# Nanobody mutations at an arginine-rich site on Acid_4414

The site studied on the bacterial UPF0235 protein Acid_4414 posed a mixed chemical problem. Its helices and loops combined flexible, positively charged arginines with a few acidic groups, small nonpolar residues and glycines that left the backbone exposed. A binder had to accommodate the charges while fitting closely against a surface with short side chains.

Target sequence: MARLTVRVHPRARRSEITGRLGDAWKLALAAPPVDGKANDECVRFLAGWAGVPRSRVRIVTGLTSRIKVVEIEGVPQEDLERRLKASP

Starting binder, a 121-residue nanobody (VHH): QVQLQESGGGVVGPGGSLRLACAFSGRTSSVIAVAWFRQTPGEERDFVAAIRRSIGLKSYGDFVEGRFTITRDNAKNTVNLQMNFLKPEDTADYYCAARLDYYGNSDFDYWGQGTQVTVSS

This is the structural model for those sequences.
């Protein structure tokens, strides 16, 4: 189980990891910040980036915040962090 | 546009090992991730393991408990699943599946036909 802190930036042209911000990763989301759409896109994008089904990814804190903690099941924390630094 | 073919299934006793292979062909440069799933009759598919092709990030289902290892060979367009310490509850049809991009609504776009693994006493 790995946790990733993201700062989300909705209303982007495309979803992407755009860089680091302190302890968090900046995450542009191609979704409006309403009706849980940004949360859905956050989960969808990170699942795709990690190569796992969406069911392995969930937002554990920050459902109404731009700063979110996301869990990815079955991935070691150290491995996730190493791969984030390597490339999107 | 991508075809997947599983191989390596068979019958083994408890504690045995099998190595499954997933060969994919077609527009293989578009494949970003390959996963293994399994299914028993009357049940939903369970996630077994996944690997991101370019960065090698691996993920495993909880029931794997360190017994399986997913690996890739990008030059041969194959992904393998080494299964050790097999238990009767690992008996299932095993499927590989491919994901082609981050931005689609589907988790996995293409599926193989499956290979049967039977662990019998």
């Amino acid at each position: 189980m790995a946790r990733l802190t993201v700062r989300v930036h909705p209303r982007a042209r495309r979803s992407e990891i755009t860089g680091r911000l302190g302890d968090a990763w900046k995450l542009a989301l191609a979704a409006p910040p309403v009706d849980g759409k940004a949360n859905d896109e956050c989960v969808r994008f990170l699942a795709g980036w990690a190569g796992v089904p969406r069911s392995r990814v969930r937002i554990v804190t920050g459902l109404t915040s731009r700063i979110k903690v996301v869990e990815i099941e079955g991935v070691p924390q150290e491995d996730l962090e190493r791969r984030l630094k390597a490339s999107p | 546009q991508v075809q997947l073919q599983e191989s390596g299934g068979g019958v083994v006793g408890p504690g045995g090992s099998l190595r499954l292979a997933c060969a994919f062909s077609g527009r293989t440069s578009s494949v970003i991730a390959v996963a293994w799933f399994r299914q028993t009759p009357g049940e939903e598919r369970d996630f077994v393991a996944a690997i991101r092709r370019s960065i090698g990030l691996k993920s495993y289902g909880d029931f794997v408990e360190g017994r399986f290892t997913i690996t890739r060979d990008n030059a041969k367009n194959t992904v393998n699943l080494q299964m050790n310490f097999l238990k009767p509850e690992d008996t299932a049809d095993y499927y590989c599946a491919a994901r082609l991009d981050y931005y689609g609504n589907s988790d996995f776009d293409y599926w193989g036909q499956g290979t049967q693994v039977t662990v019998s006493s």

All structures and binding effects were model predictions, and experiments might show otherwise. Residues were numbered sequentially along each chain, not by an antibody scheme, and all mutations were in the binder. Each mutant was made from and compared with the running best, initially the starting design.

## G56K

Binder Gly56, in CDR2, only grazed target Arg83. With lysine there, the mutant ranked lower and was dropped. It had no reliable pose, possibly because lysine put a positive charge near that arginine or restricted a loop that needed glycine's flexibility.

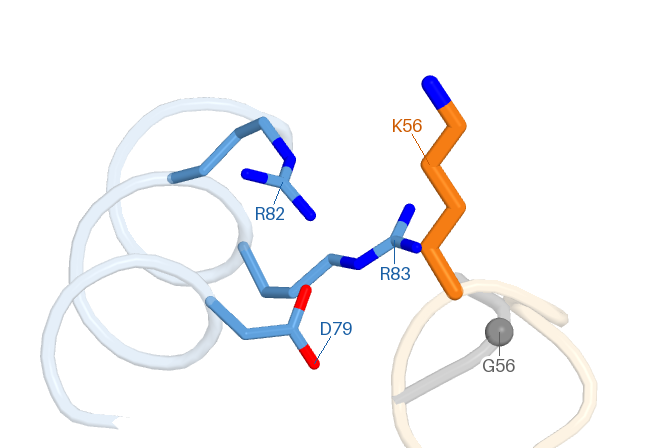
G56K overlaid on the earlier pose near target Asp79, Arg82 and Arg83, with the old residue gray, the new one orange and the target blue. Dashes in these pictures mark polar contacts in a single prediction; the discussion ignores those that don't recur across predictions.

## D109S

Binder Asp109, in CDR3, had no persistent contact with the target. Serine was predicted to diminish binding and was not kept. The complex could not be modelled with confidence, which the contacts did not explain.

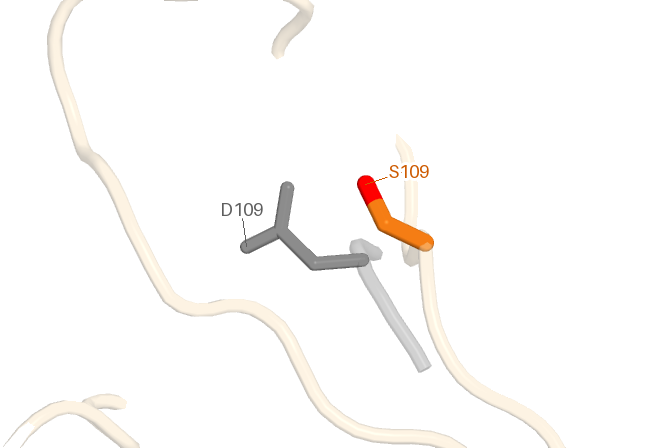
D109S, with no target residue close enough to draw.

## I55E, S59A and D109S

In CDR2, Ile55 lay against target Trp49 and Arg83 and hydrogen-bonded to Arg83 through its backbone, while Ser59 bonded to the backbone of target Glu73. Asp109 made no lasting contact. The triple mutant ranked lower and was discarded, with no dependable pose. D109S had already been unfavorable alone, so this said little about the other mutations.

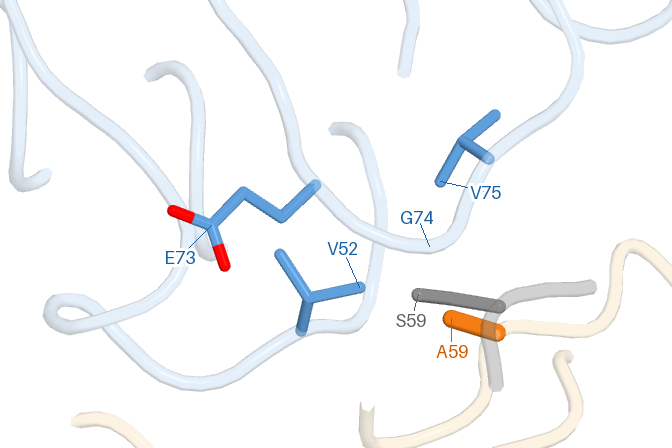
S59A beside target Val52, Glu73, Gly74 and Val75.

## R99T

Arg99, in the binder's CDR3, rested on target Gly48. The modelled interaction got weaker with threonine, and the starting design remained the running best. The pose became uncertain; a short, branched side chain may have been unable to reach the target helix.

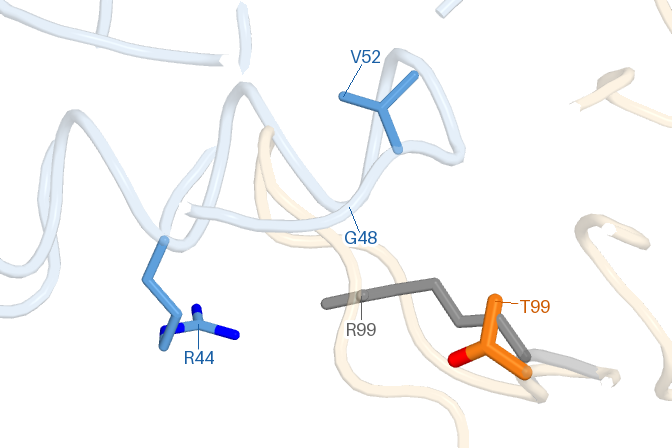
R99T overlaid on the earlier pose near target Arg44, Gly48 and Val52.

## A33S, S59A and R99M

Ala33, in CDR1, packed against target Gly51, Ser59 bonded to the backbone of target Glu73, and Arg99 rested on target Gly48. This combination was predicted to boost binding greatly and became the running best.

Ser33 kept the packing and added a hydrogen bond to the Gly51 backbone, Met99 covered both glycines, and Ala59 only brushed the target. Binder Arg52 gained a bond to the Gly48 backbone and Ser106 bonded to target Arg44, although Ile55 and Tyr60 lost some contacts. Serine plausibly satisfied exposed backbone, while methionine offered reach without charge near the target's arginines. No single mutation could be credited.

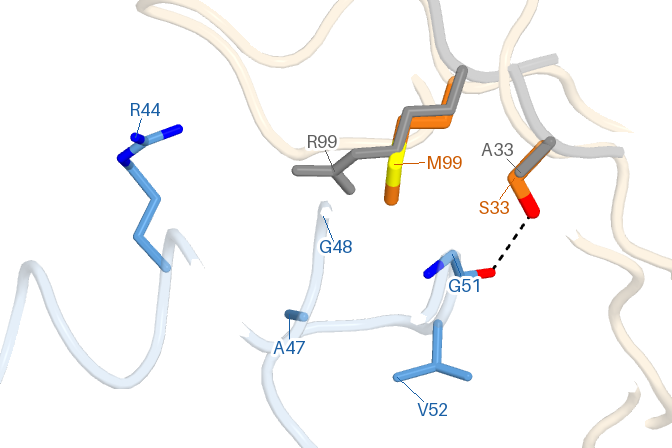
R99M and A33S beside target Arg44, Ala47, Gly48, Gly51 and Val52.

## A50H, I55E and K58F

In CDR2, binder Ala50 grazed target Gly51, Ile55 packed against target Arg83, and Lys58 lightly touched target Gly74, Val75 and Pro76. The mutant was expected to be a much weaker binder and was set aside. No convincing pose emerged. The new rings may have crowded the interface, but the mutations were not separated.

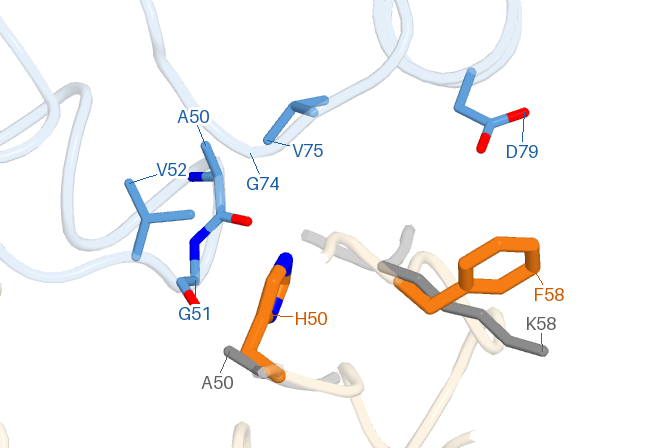
A50H and K58F near target Ala50, Gly51, Val52, Gly74, Val75 and Asp79.

## I32K

Ile32, in CDR1, made only glancing contact with target Gly48. With lysine, the modelled interaction got stronger, and the mutation was carried forward.

Lys32 hydrogen-bonded to the Gly48 backbone, while binder Arg52 lost its bond there. Binder Asp62 gained a salt bridge with target Arg56 and Ile55 recovered its backbone bond to Arg83, although CDR3 lost some bonding to target Arg44. Lysine's long, flexible donor probably suited a carbonyl that isoleucine could not satisfy.

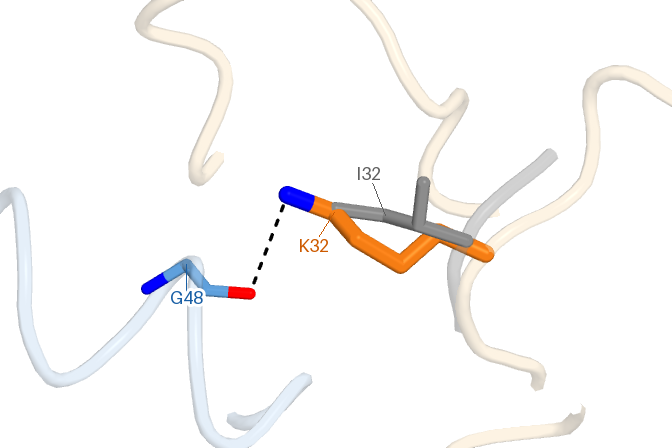
I32K beside target Gly48.

## Y103L

Tyr103, in CDR3, lay against target Arg14 and hydrogen-bonded to the backbone of target Ser15. The leucine mutant ranked lower and was not retained. Leu103 held no stable contact, and the salt bridge from binder Asp62 to target Arg56 disappeared. Nonpolar bulk apparently could not replace a ring tipped with a hydroxyl.

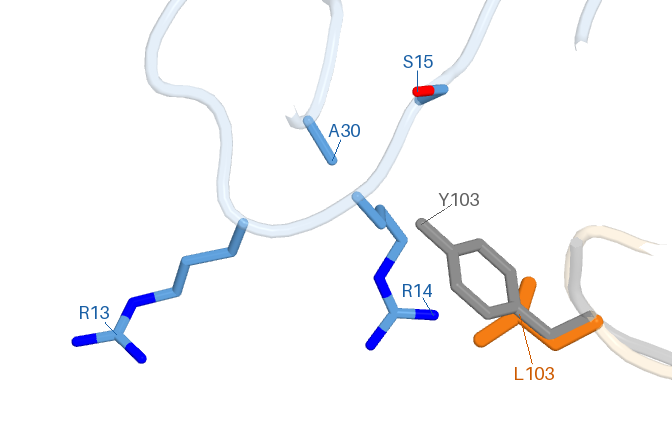
Y103L near target Arg13, Arg14, Ser15 and Ala30.

## G104D

Gly104, in CDR3, hydrogen-bonded through its backbone to target Arg44. Aspartate was predicted to diminish binding, so glycine stayed.

Asp104 kept that bond and added a salt bridge with Arg44, but Tyr103 lost its bond to target Ser15 and Ser106 no longer packed against target Ala47. The side chain probably shifted the loop enough to outweigh the new charge pair.

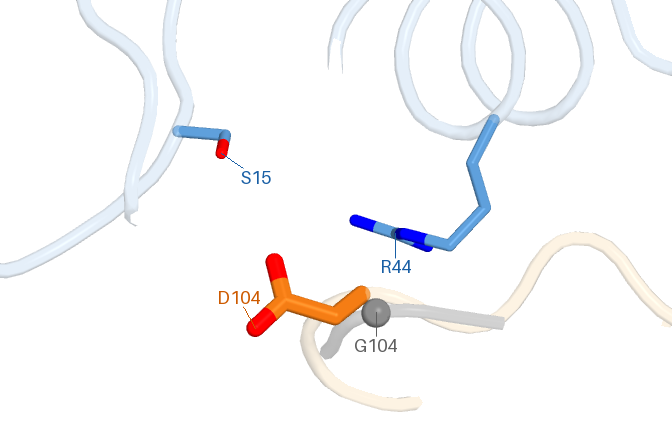
G104D beside target Ser15 and Arg44.

## Y103S

Serine replaced the binder tyrosine that reached target Arg14 and Ser15. The modelled interaction got weaker, leaving the running best unchanged.

Ser103 merely skimmed target Arg44. Binder Ser106 gained a bond to the Arg44 backbone but lost target Ala47 and Arg54, and the Asp62 salt bridge again broke. Together with Y103L, this suggested that the position needed both tyrosine's reach and its hydroxyl.

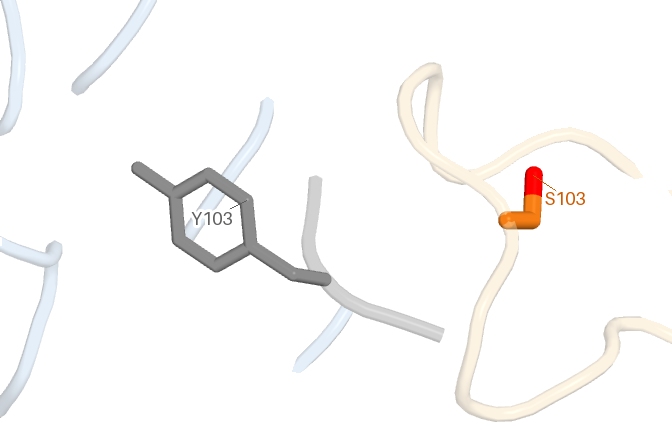
Y103S, with the old binder overlaid on the new pose and no target residue close enough to draw.

## S33R, I55N and S106A

Binder Ser33 packed against and bonded to target Gly51, and Ile55 contacted target Trp49 and Arg83. Ser106, in CDR3, lay against target Arg44 and Ala47 and bonded to Arg54. The mutant ranked far lower and was dropped, with no reliable pose. Arginine may have been too large beside Gly51, and alanine lacked the hydroxyl of Ser106, but neither effect was isolated.

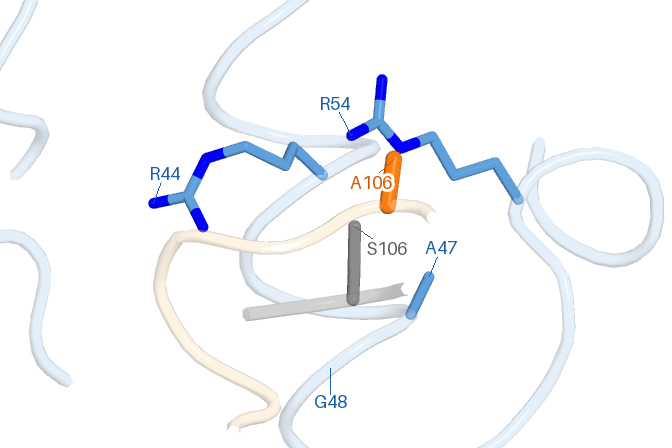
S106A overlaid on the earlier pose near target Arg44, Ala47, Gly48 and Arg54.

## F108L

Phe108, in CDR3, covered target Val52 and Pro53. Leucine was predicted to diminish binding sharply and was not adopted. The binder could no longer be placed with confidence. Aromatic faces pack well against proline rings, and the smaller, branched leucine probably could not reproduce that fit.

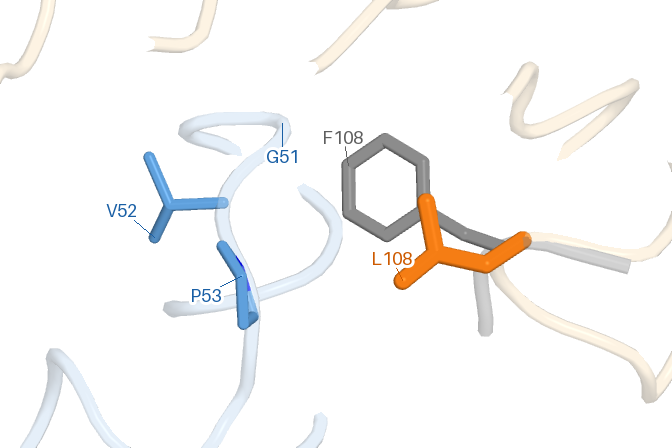
F108L overlaid on the earlier pose near target Gly51, Val52 and Pro53.

## I55E

Here I55E was made alone, replacing the isoleucine that packed against target Trp49 and Arg83 and bonded to Arg83 through its backbone. The mutant was expected to be a stronger binder and became the running best.

Glu55 gave up Trp49 and the backbone bond but still lay along Arg83, now forming a salt bridge. It may also have offset the charge of binder Arg52, which now sat close to Arg83. The earlier combinations containing I55E had therefore probably suffered from their other mutations or their different backgrounds.

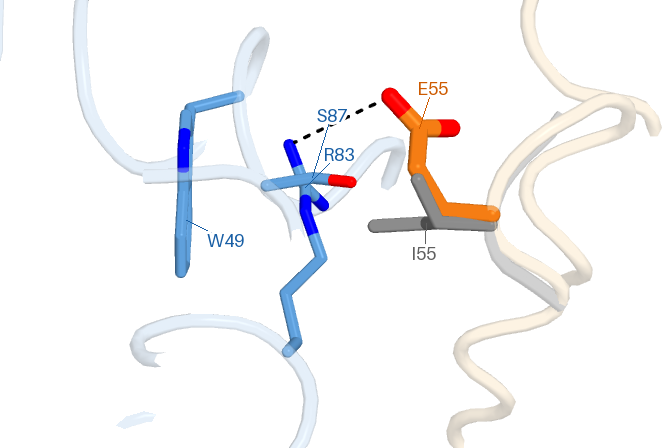
I55E beside target Trp49, Arg83 and Ser87.

## M99E

Binder Met99 spanned target Gly48 and Gly51. With glutamate, the modelled interaction got much weaker, and methionine was kept. No trustworthy pose was found. Despite the arginines elsewhere, this patch presumably offered backbone carbonyls and no partner for an acid. With the earlier arginine and threonine, the result pointed toward a long, uncharged side chain.

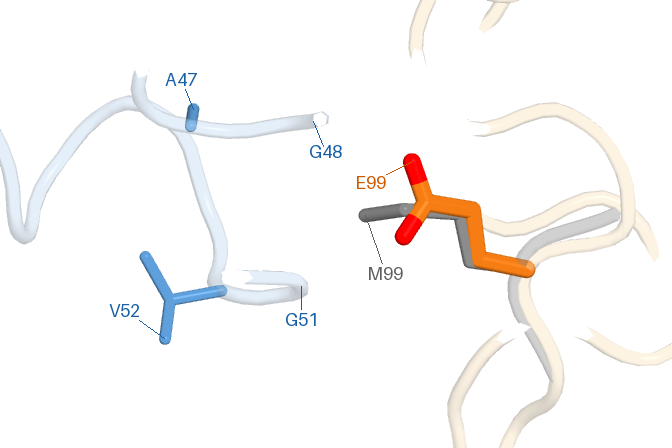
M99E overlaid on the earlier pose near target Ala47, Gly48, Gly51 and Val52.

## S33N, Y103D and G104I

Binder Ser33 bonded to the backbone of target Gly51, Tyr103 engaged target Arg14 and Ser15, and Gly104 bonded to target Arg44. The combination ranked far lower and was discarded.

Asn33 bonded to the Gly48 backbone instead, and binder Lys32 lost its hold there. Asp103 made only a backbone bond to Arg44, which Ile104 scarcely touched. New contacts from binder Tyr102 apparently did not compensate. The outcome agreed with the single mutants at 103 and 104, but the cost could not be apportioned.

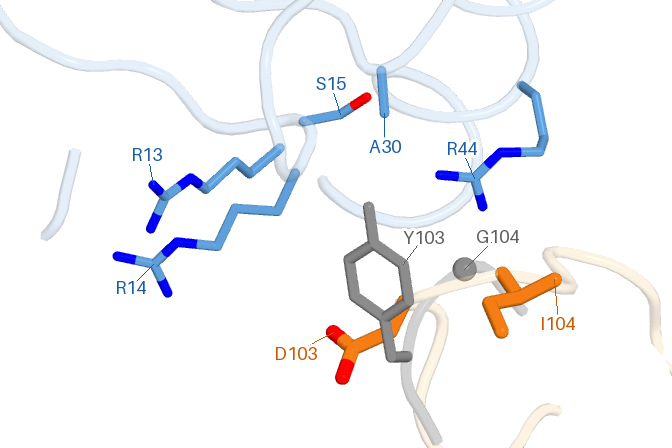
Y103D and G104I near target Arg13, Arg14, Ser15, Ala30 and Arg44.

## R52S, N105T and D107T

Arg52, in CDR2, bonded to the backbone of target Trp49 and packed against target Ala50 and Gly51, close to the like charge of Arg83. In CDR3, Asn105 brushed target Arg44 and Gly48, and Asp107 formed a salt bridge with target Arg54. The mutant was expected to be a far weaker binder and was not kept.

Ser52 only grazed target Ala50, Thr105 remained peripheral, and Thr107 held no lasting contact. Binder Glu55 also lost Arg83. These combined losses probably exceeded any relief from charge repulsion.

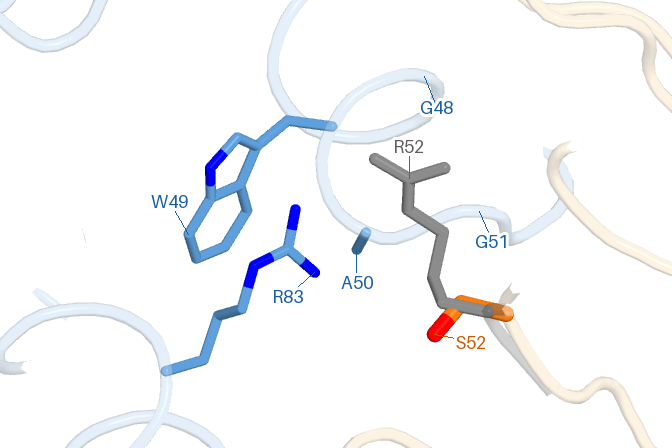
R52S near target Gly48, Trp49, Ala50, Gly51 and Arg83.

## L57Y

Leu57, in CDR2, nestled among target Ala50, Val75, Asp79 and Arg83. Tyrosine was predicted to diminish binding greatly, so leucine remained. Tyr57 touched only Arg83, and binder Lys32, Arg52 and Glu55 each lost packing. The ring was probably too large for this hollow and displaced its neighbors.

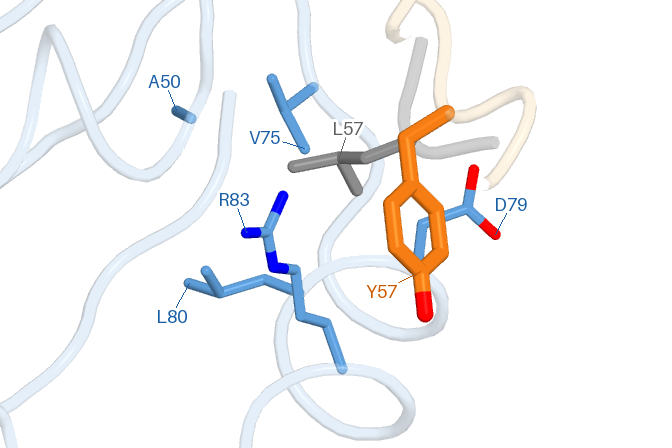
L57Y beside target Ala50, Val75, Asp79, Leu80 and Arg83.

## L57R

Arginine replaced the same leucine between target Ala50, Val75, Asp79 and Arg83. This mutant ranked far lower and was dropped. Its pose was unresolved. Although Asp79 offered a possible partner, a long cation beside Arg83 seemed a poor substitute for compact nonpolar packing.

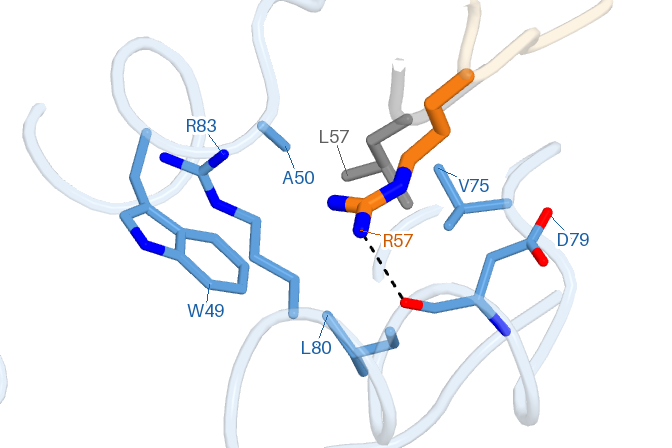
L57R near target Trp49, Ala50, Val75, Asp79, Leu80 and Arg83.

## L57V, G104K and N105R

Binder Leu57 filled the hollow by target Ala50 and Val75, Gly104 bonded to target Arg44, and Asn105 lightly touched Arg44 and Gly48. The modelled interaction got much weaker, and the mutations were not retained. No credible pose remained. Valine may have underfilled the hollow, and the added cations may have repelled Arg44, but these causes could not be distinguished.

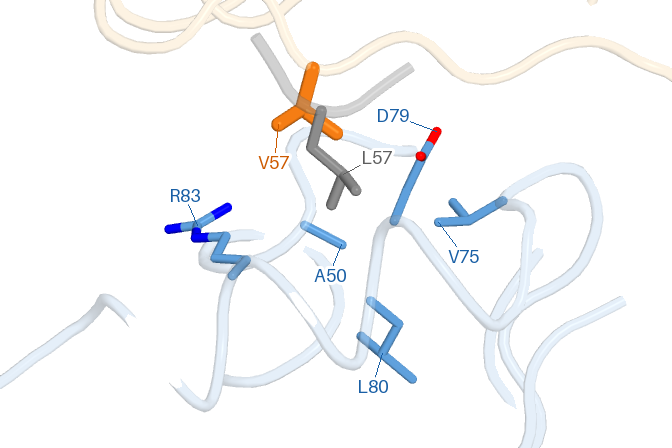
L57V near target Ala50, Val75, Asp79, Leu80 and Arg83.

## The resulting design

The best design overall carried I32K, A33S, I55E, S59A and R99M. It ranked far higher than the starting nanobody, and its interface was predicted with confidence.

Final sequence: QVQLQESGGGVVGPGGSLRLACAFSGRTSSVKSVAWFRQTPGEERDFVAAIRRSEGLKAYGDFVEGRFTITRDNAKNTVNLQMNFLKPEDTADYYCAAMLDYYGNSDFDYWGQGTQVTVSS

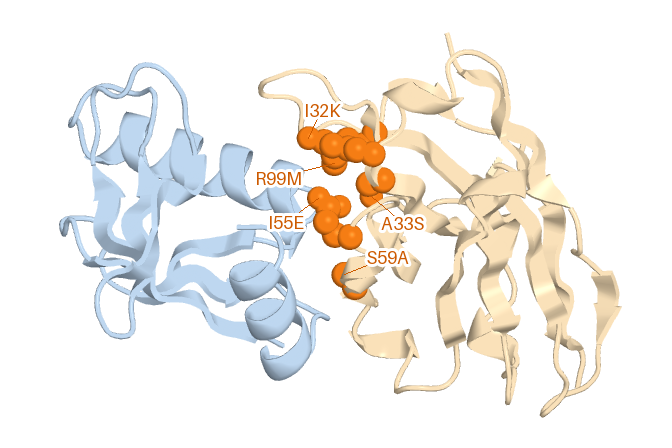
The final complex, with the target pale blue, the binder pale orange and the side chains that differ from the start as orange spheres.

## What the predictions favored

At the center of the site, the predictions favored hydrogen-bond donors directed at the target backbone: binder Lys32 to Gly48, a small Ser33 to Gly51, and Arg52 to Trp49. A long, uncharged Met99 covered the two glycines. Ser33 and Met99 arrived together with Ala59, so their individual contributions remained uncertain.

Nonpolar contacts depended on shape. The models preferred leucine at binder position 57, against target Ala50 and Val75, and an aromatic Phe108 over target Val52 and Pro53, where framework Phe37 and Phe47 also met the proline. Tyr103 supplied the reach and hydroxyl for target Arg14 and Ser15, and glycine was preferred beside it at 104.

Acids were favored where they met an arginine without disturbing nearby contacts. Binder Glu55 paired with target Arg83, Asp62 with Arg56 and Asp107 with Arg54, though only Glu55 was tested alone. The predictions argued against acids at 99 or 104, threonine at 99, lysine at 56, tyrosine or arginine at 57, and smaller side chains at 103 or 108. They also favored keeping Asp109, despite its lack of a steady target contact.